Side-chain swaps in a nanobody against a PadR-family regulator

The target is a bacterial DNA-binding transcriptional regulator of the PadR family: MENNDAVQSILSELRRGVIVIAVLSQLKEEQYGYSLLKRLADQGFEMDQGTLYPLLRRLESQGLLQSIWRIEDDAHPRRYYVISSAGTDALVRLMNEWNQIVGTVQKML

The starting binder is a 125-residue nanobody: DVQLVESGGGSVQAGGSLRLSCAASGKTYSLDGMGWFRQAPGKEREGVAAGFLGVDVTYYADSVKGRFTVSLDNAENTVYLQMNSLKPEDTALYYCAAAFEFDGSELRPEDFDYWGQGTQVTVSS

In silico complex, binder last:
Amino acid sequence: MENNDAVQSILSELRRGVIVIAVLSQLKEEQYGYSLLKRLADQGFEMDQGTLYPLLRRLESQGLLQSIWRIEDDAHPRRYYVISSAGTDALVRLMNEWNQIVGTVQKML
Amino acid sequence: DVQLVESGGGSVQAGGSLRLSCAASGKTYSLDGMGWFRQAPGKEREGVAAGFLGVDVTYYADSVKGRFTVSLDNAENTVYLQMNSLKPEDTALYYCAAAFEFDGSELRPEDFDYWGQGTQVTVSS
């Protein structure tokens, strides 16, 4: 049944369309990478590290989120991510577009 | 993905020095840490040294402190291991490793996501 592989590929394309919304929505307070993975998974949005970490760095390079290294009391560095003001504005626009797309597609069904 | 390629291994007499290097290629901008592990025949793989690509913090196994120095080149996504005052006990297959998120004060293999094939270091007495 070769159609199952094609369907999985199409599902992956759908998830890529909404992954930015999911990630930015969880960075209203700062998170490190593993805590963000856990928060997304707990809400039913699982992804692997090979998807999340490149996305975080791309969004940072685009100015939509920021990161900072914090050195804990035991000198244990950790990189934290948080949404920027530009990222917050983008999230609002992305949510409006998402809602419009959902409504349009549902009418077509 | 990320590929790791080690170089610099070889044979040396006790007291000698070697410098290992490991270049990362691929989606390297997603990595926070790189380091070195080793495995001697009949022993478990153990952490040697590791550090961060974005902050100047490094960790060493007690057995190599003062003799080995790890350094990282963020621009080249390369980690180096300068090994001085080598002992026969340092004979092992040395592996480069890299991590998306490095929480590595304990130098645990399970904290690393990518691995090289290893380079042999042999120290004769």

Numbering runs sequentially along each chain, without an antibody scheme. All structures here are computed, and every change in binding is a prediction rather than a measurement.

The site has a helical part, including target Y34, Q49, G50, Y53, P54 and R57, and a strand part, including target W69 and A75 through R79. The binder's CDR1 lies by target P54 and R57, CDR2 covers target W69 and P77, and CDR3 reaches target Y53 and its neighbors. Each step makes swaps in the binder and is compared with the parent sequence, the best design up to that point.

The first step looks at L31R in CDR1, and the predicted call is reduced binding. Leucine only grazes target R57, and the variant has no reliable pose. A positive charge near target R57 and R79 may be unwelcome. The swap is dropped.

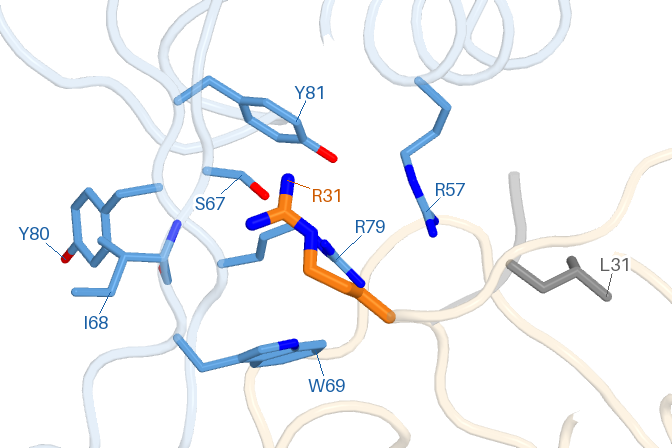
L31R is overlaid on the earlier pose near target R57, W69 and R79, with the old side chain gray, the new one orange and target residues blue. Throughout, dashed lines are the polar contacts of just the one model drawn; the discussion ignores those that don't recur across predictions.

If the binder takes L31D with Y59M in CDR2, the complex is predicted to form less readily. Methionine lacks the hydroxyl with which Y59 can hydrogen-bond to the backbone of target A75. Aspartate might suit the nearby arginines, but with paired swaps and an uncertain pose, its effect is unknown. Neither stays.

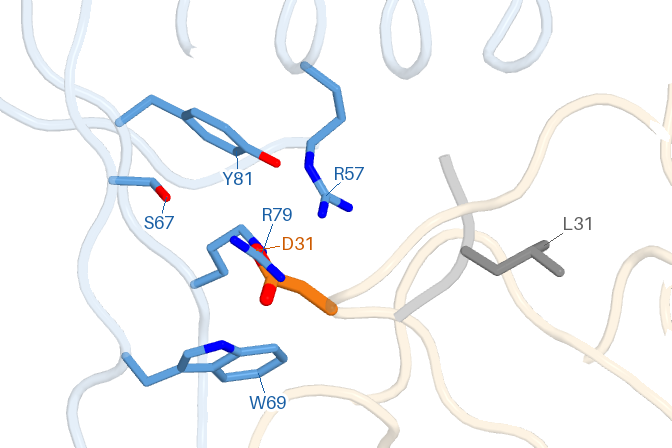
L31D is overlaid on the earlier pose near target R57, W69 and R79.

E101L in CDR3 is expected to weaken binding. The glutamate hydrogen-bonds to the backbone of target Y34 and to target Y53, against which it also rests. No dependable pose emerges, but leucine's side chain cannot form such bonds, a likely reason for the loss. E101 remains.

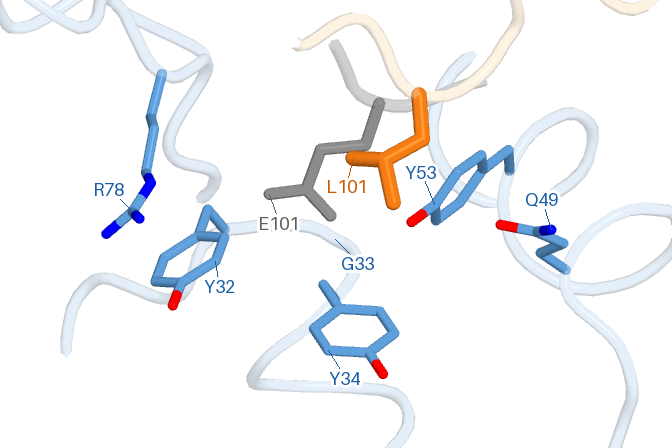
E101L is shown among target G33, Y34, Y53 and R78.

Relative to the parent sequence, F100Y in CDR3 seems to favor the modelled complex. The ring still lies against target Q49, G50 and Y53 and now reaches P54 too. That wider fit on the helix apparently outweighs binder D103 losing its hold on target H76. Y100 is carried forward.

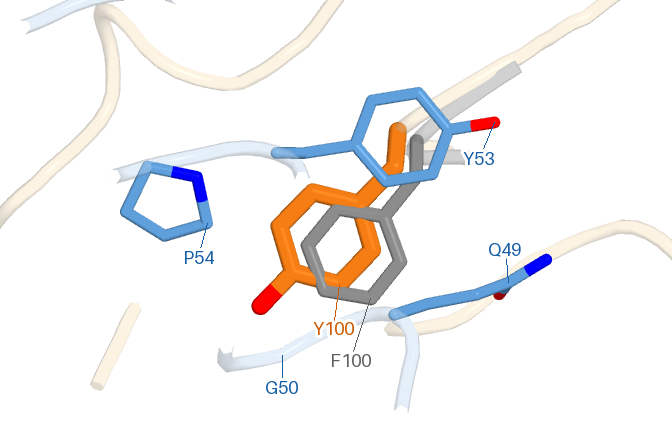
F100Y is shown against target Q49, G50, Y53 and P54.

For Y29F in CDR1 with E101L, the prediction is reduced binding. Y29 touches target R57 and bonds to it through its backbone, which phenylalanine could also do. The pose is unresolved, and E101L already lost ground alone, so we learn little about Y29F. Both are discarded.

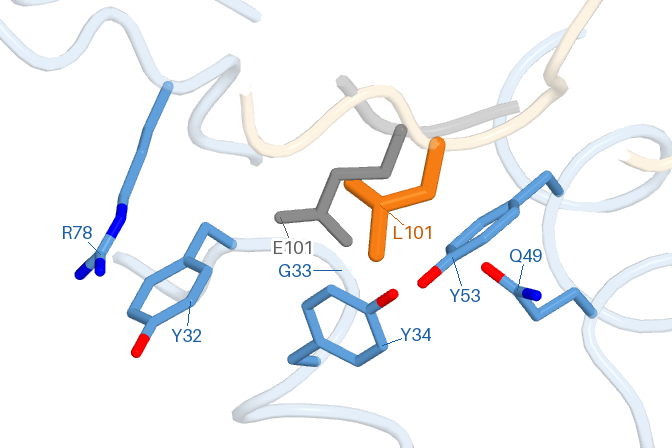
E101L is shown beside target G33, Y34, Y53 and R78.

With S30N in CDR1, the complex is predicted to form far less readily. Serine sits against target P54, while the asparagine variant cannot be placed reliably. Perhaps there is room here only for a small side chain. The parent sequence stands.

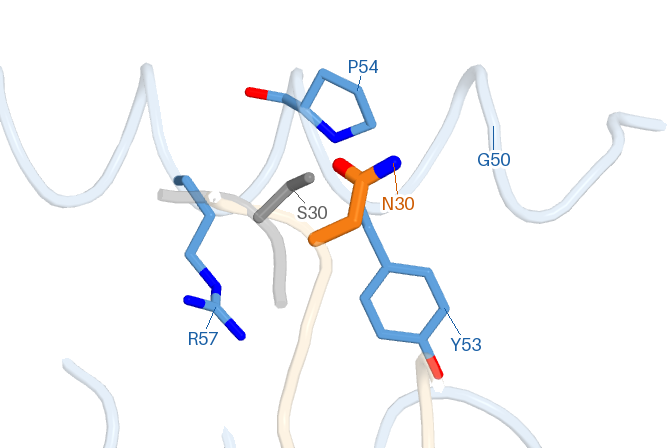
S30N is shown near target Y53, P54 and R57.

G54R in CDR2 with Y100F is expected to weaken binding. Glycine just brushes target W69, and arginine would bring positive charge toward target R57 and R79. Y100F also undoes an earlier gain. Without a trustworthy pose or separate tests, the blame cannot be divided, and neither is kept.

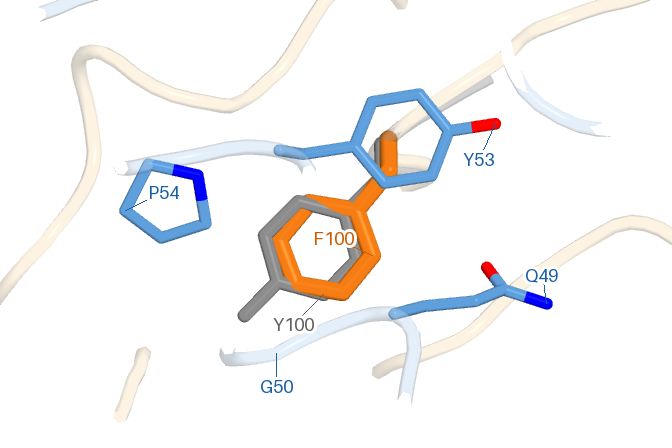
Y100F is shown against target Q49, G50, Y53 and P54.

Compared with the parent sequence, G54E appears to favor the computed complex. Where glycine offered almost nothing, glutamate forms salt bridges with target R57 and R79, the pair that binder D32 also engages. Binder D103 regains contact with target H76, while binder Y29 and V55 lose packing on target R57 and P77, respectively. Charge pairing probably drives the gain, and E54 is adopted.

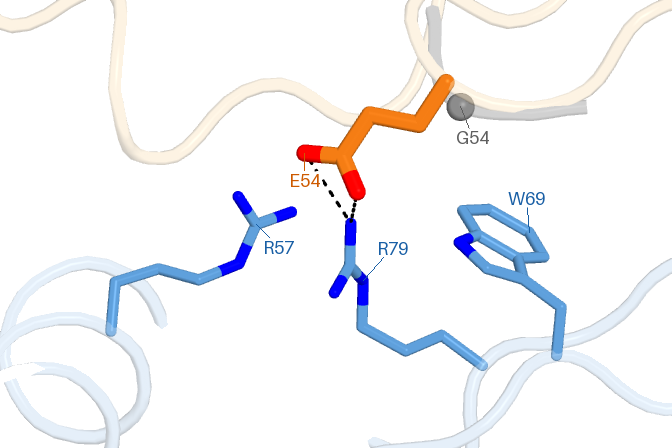
G54E is shown with target R57, W69 and R79.

The predicted call on E101W is sharply reduced binding. By now the glutamate bonds to the backbone of target G33 and Y34 and to Y53, and forms a salt bridge with target R78. The variant's pose is uncertain, but tryptophan, like leucine, cannot replace a carboxylate, and its bulk may add to the cost. E101 stays.

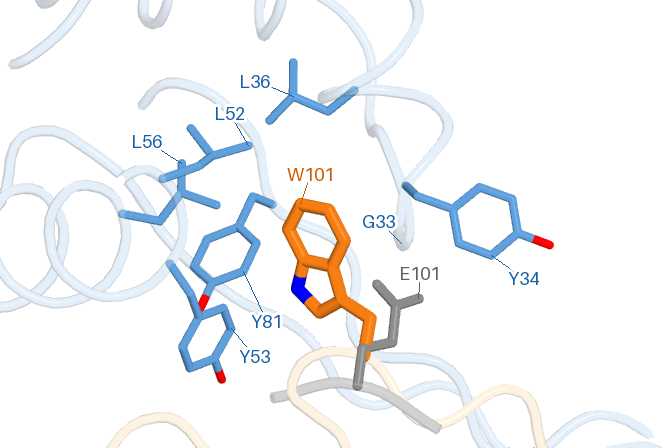
E101W is shown among target G33, Y34, L36, Y53 and Y81.

Given S30A and F102L in CDR3, the complex is predicted to form more readily. Alanine keeps serine's contacts with target Y53 and P54, consistent with a small side chain fitting here. F102 had no lasting contact, whereas L102 bonds through its backbone to target H76, hinting at a shifted loop. Binder D103 moves from target H76 to Y34, and binder V55 and Y100 pick up target P77 and P54, respectively. Both swaps go forward, sharing the credit.

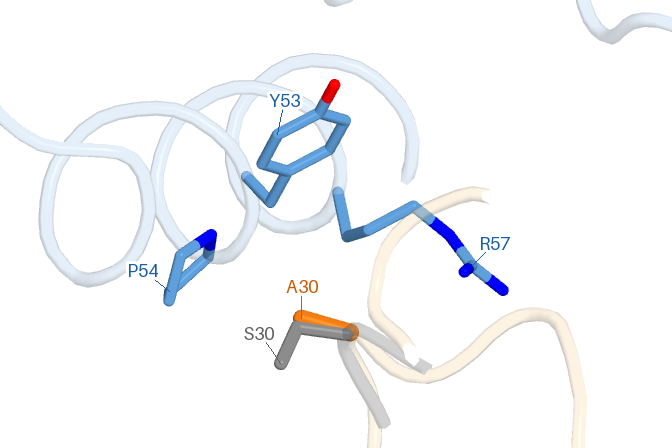
S30A is shown beside target Y53, P54 and R57.

D103P with D113N, both in CDR3, is expected to improve binding. Proline keeps the contact with target Y34 but gives up aspartate's salt bridge to target R78, and binder G104 loses a backbone bond to target H76. N113 hydrogen-bonds to target Q49, which D113 hardly reached. That bond or a stiffer loop could repay the losses, though neither swap is tested alone. Both join the parent sequence.

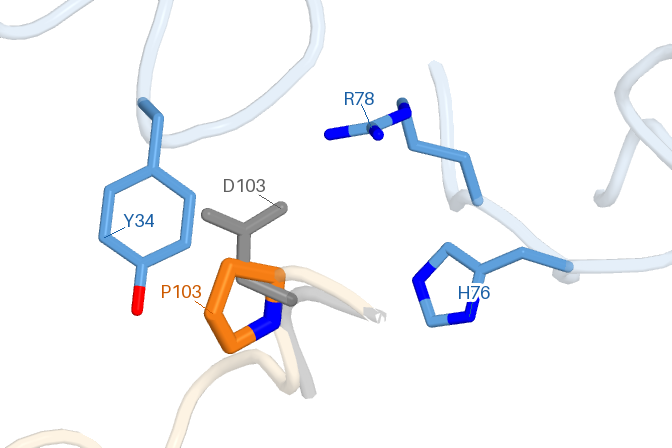
D103P is shown with target Y34, H76 and R78.

Against the parent sequence, Y29D seems to leave predicted complex formation about unchanged. The ring's packing on target P54 and R57 disappears, but the backbone bond to R57 survives. The ring may add little, or a negative charge near the arginine may compensate. Y29 is retained.

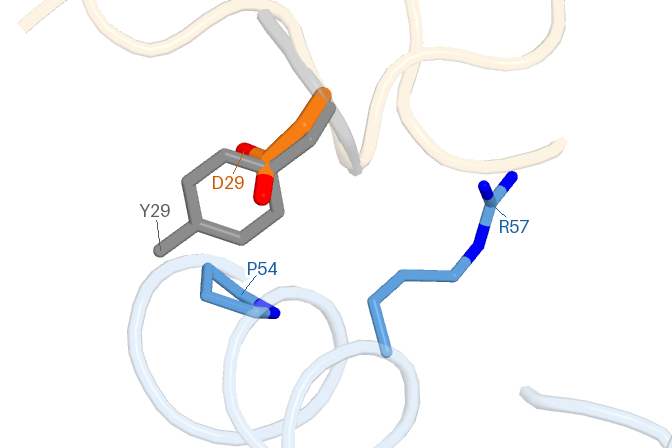
Y29D is shown near target P54 and R57.

Next comes Y100W, with a prediction of reduced binding. Tryptophan still covers target Q49, G50 and Y53 but misses P54, and binder N113 loses its bond to target Q49. The larger ring presumably fits less well and disturbs its neighbor. Y100 stays.

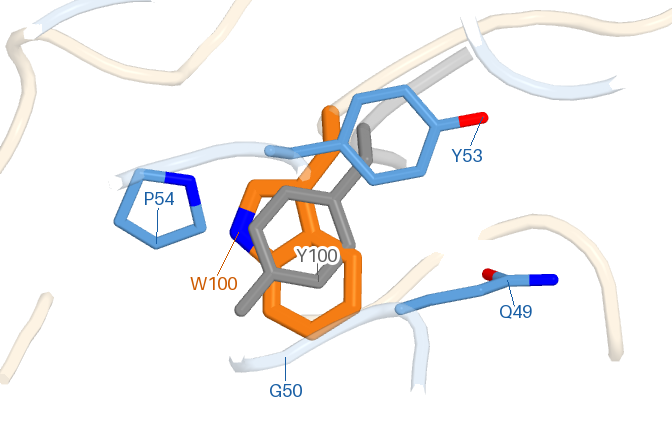
Y100W is shown against target Q49, G50, Y53 and P54.

If the binder takes Y29D with V55I in CDR2, the complex is predicted to form about as readily. D29 again keeps only the backbone bond. Isoleucine touches target W69 and P77 just as valine does, so its extra carbon seems to buy nothing. Neither is adopted.

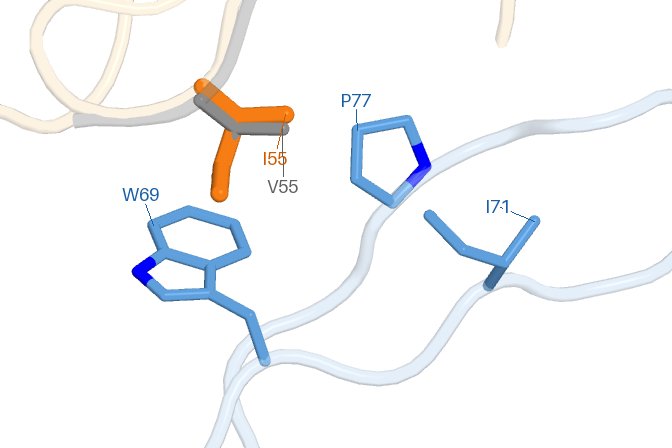
V55I is shown beside target W69, I71 and P77.

Y29E with Y100Q is expected to weaken binding greatly. E29 behaves like D29, holding the backbone bond to target R57 without the packing. Q100 touches only target Y53, abandoning Q49, G50 and P54. Since Y29D was tolerated, losing the ring at 100 is the likelier cause, though it is not isolated. Both are dropped.

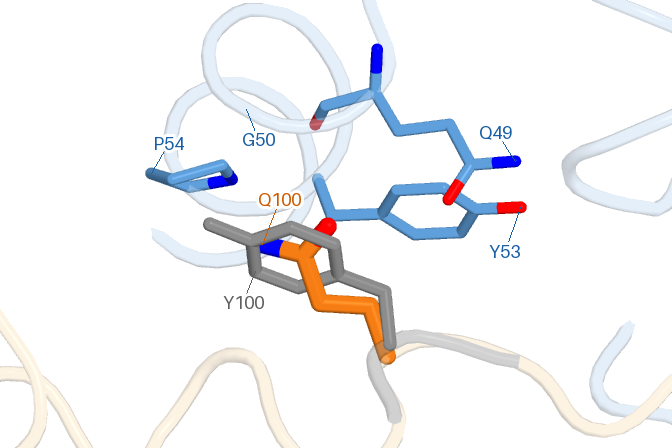
Y100Q is shown near target Q49, G50, Y53 and P54.

Relative to the parent sequence, E106K in CDR3 appears to leave the modelled complex about as favorable. Neither side chain makes lasting contact with the target, which probably explains why reversing the charge matters so little. E106 remains.

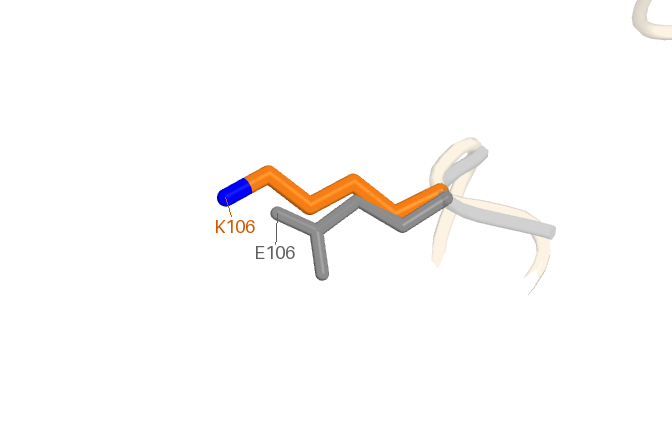
E106K is shown with no target residue close enough to draw.

The best design overall carries S30A, G54E, F100Y, F102L, D103P and D113N. It is predicted to bind far better than the start, with a confidently modelled interface.

Its sequence is: DVQLVESGGGSVQAGGSLRLSCAASGKTYALDGMGWFRQAPGKEREGVAAGFLEVDVTYYADSVKGRFTVSLDNAENTVYLQMNSLKPEDTALYYCAAAYELPGSELRPEDFNYWGQGTQVTVSS

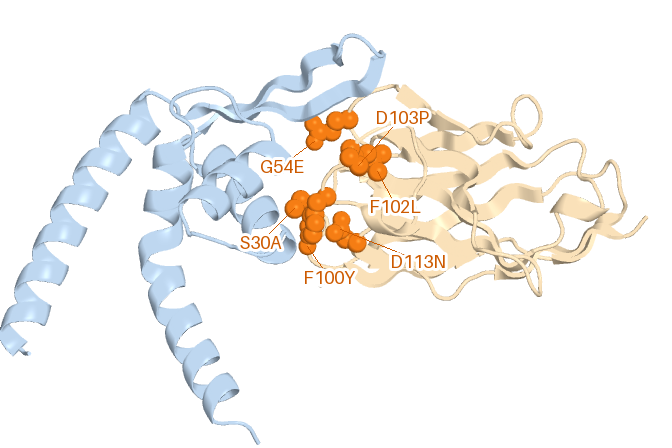
The final complex is shown with the target pale blue, the binder pale orange and the changed side chains as orange spheres.

For this target, the predictions favor acidic side chains facing its arginines: binder D32 and E54 against target R57 and R79, and binder E101 against target R78, with hydrogen bonds to target G33, Y34 and Y53. On the helix from target Q49 to P54, they favor tyrosine at binder position 100 over phenylalanine or tryptophan, and a small residue at binder position 30.

Binder F52, V55 and V57 supply a nonpolar cover for the target's W69 and P77 patch, and binder Y59 bonds to target H76, though none was changed alone. Binder L102, P103 and N113, each gained as part of a pair, meet target H76, Y34 and Q49, respectively. Binder position 29 tolerates aspartate, and 106 tolerates a charge reversal. The predictions argue against hydrophobic replacements for binder E101, asparagine at 30, arginine at 31 and, less certainly, arginine at 54 or loss of the aromatic ring at 100.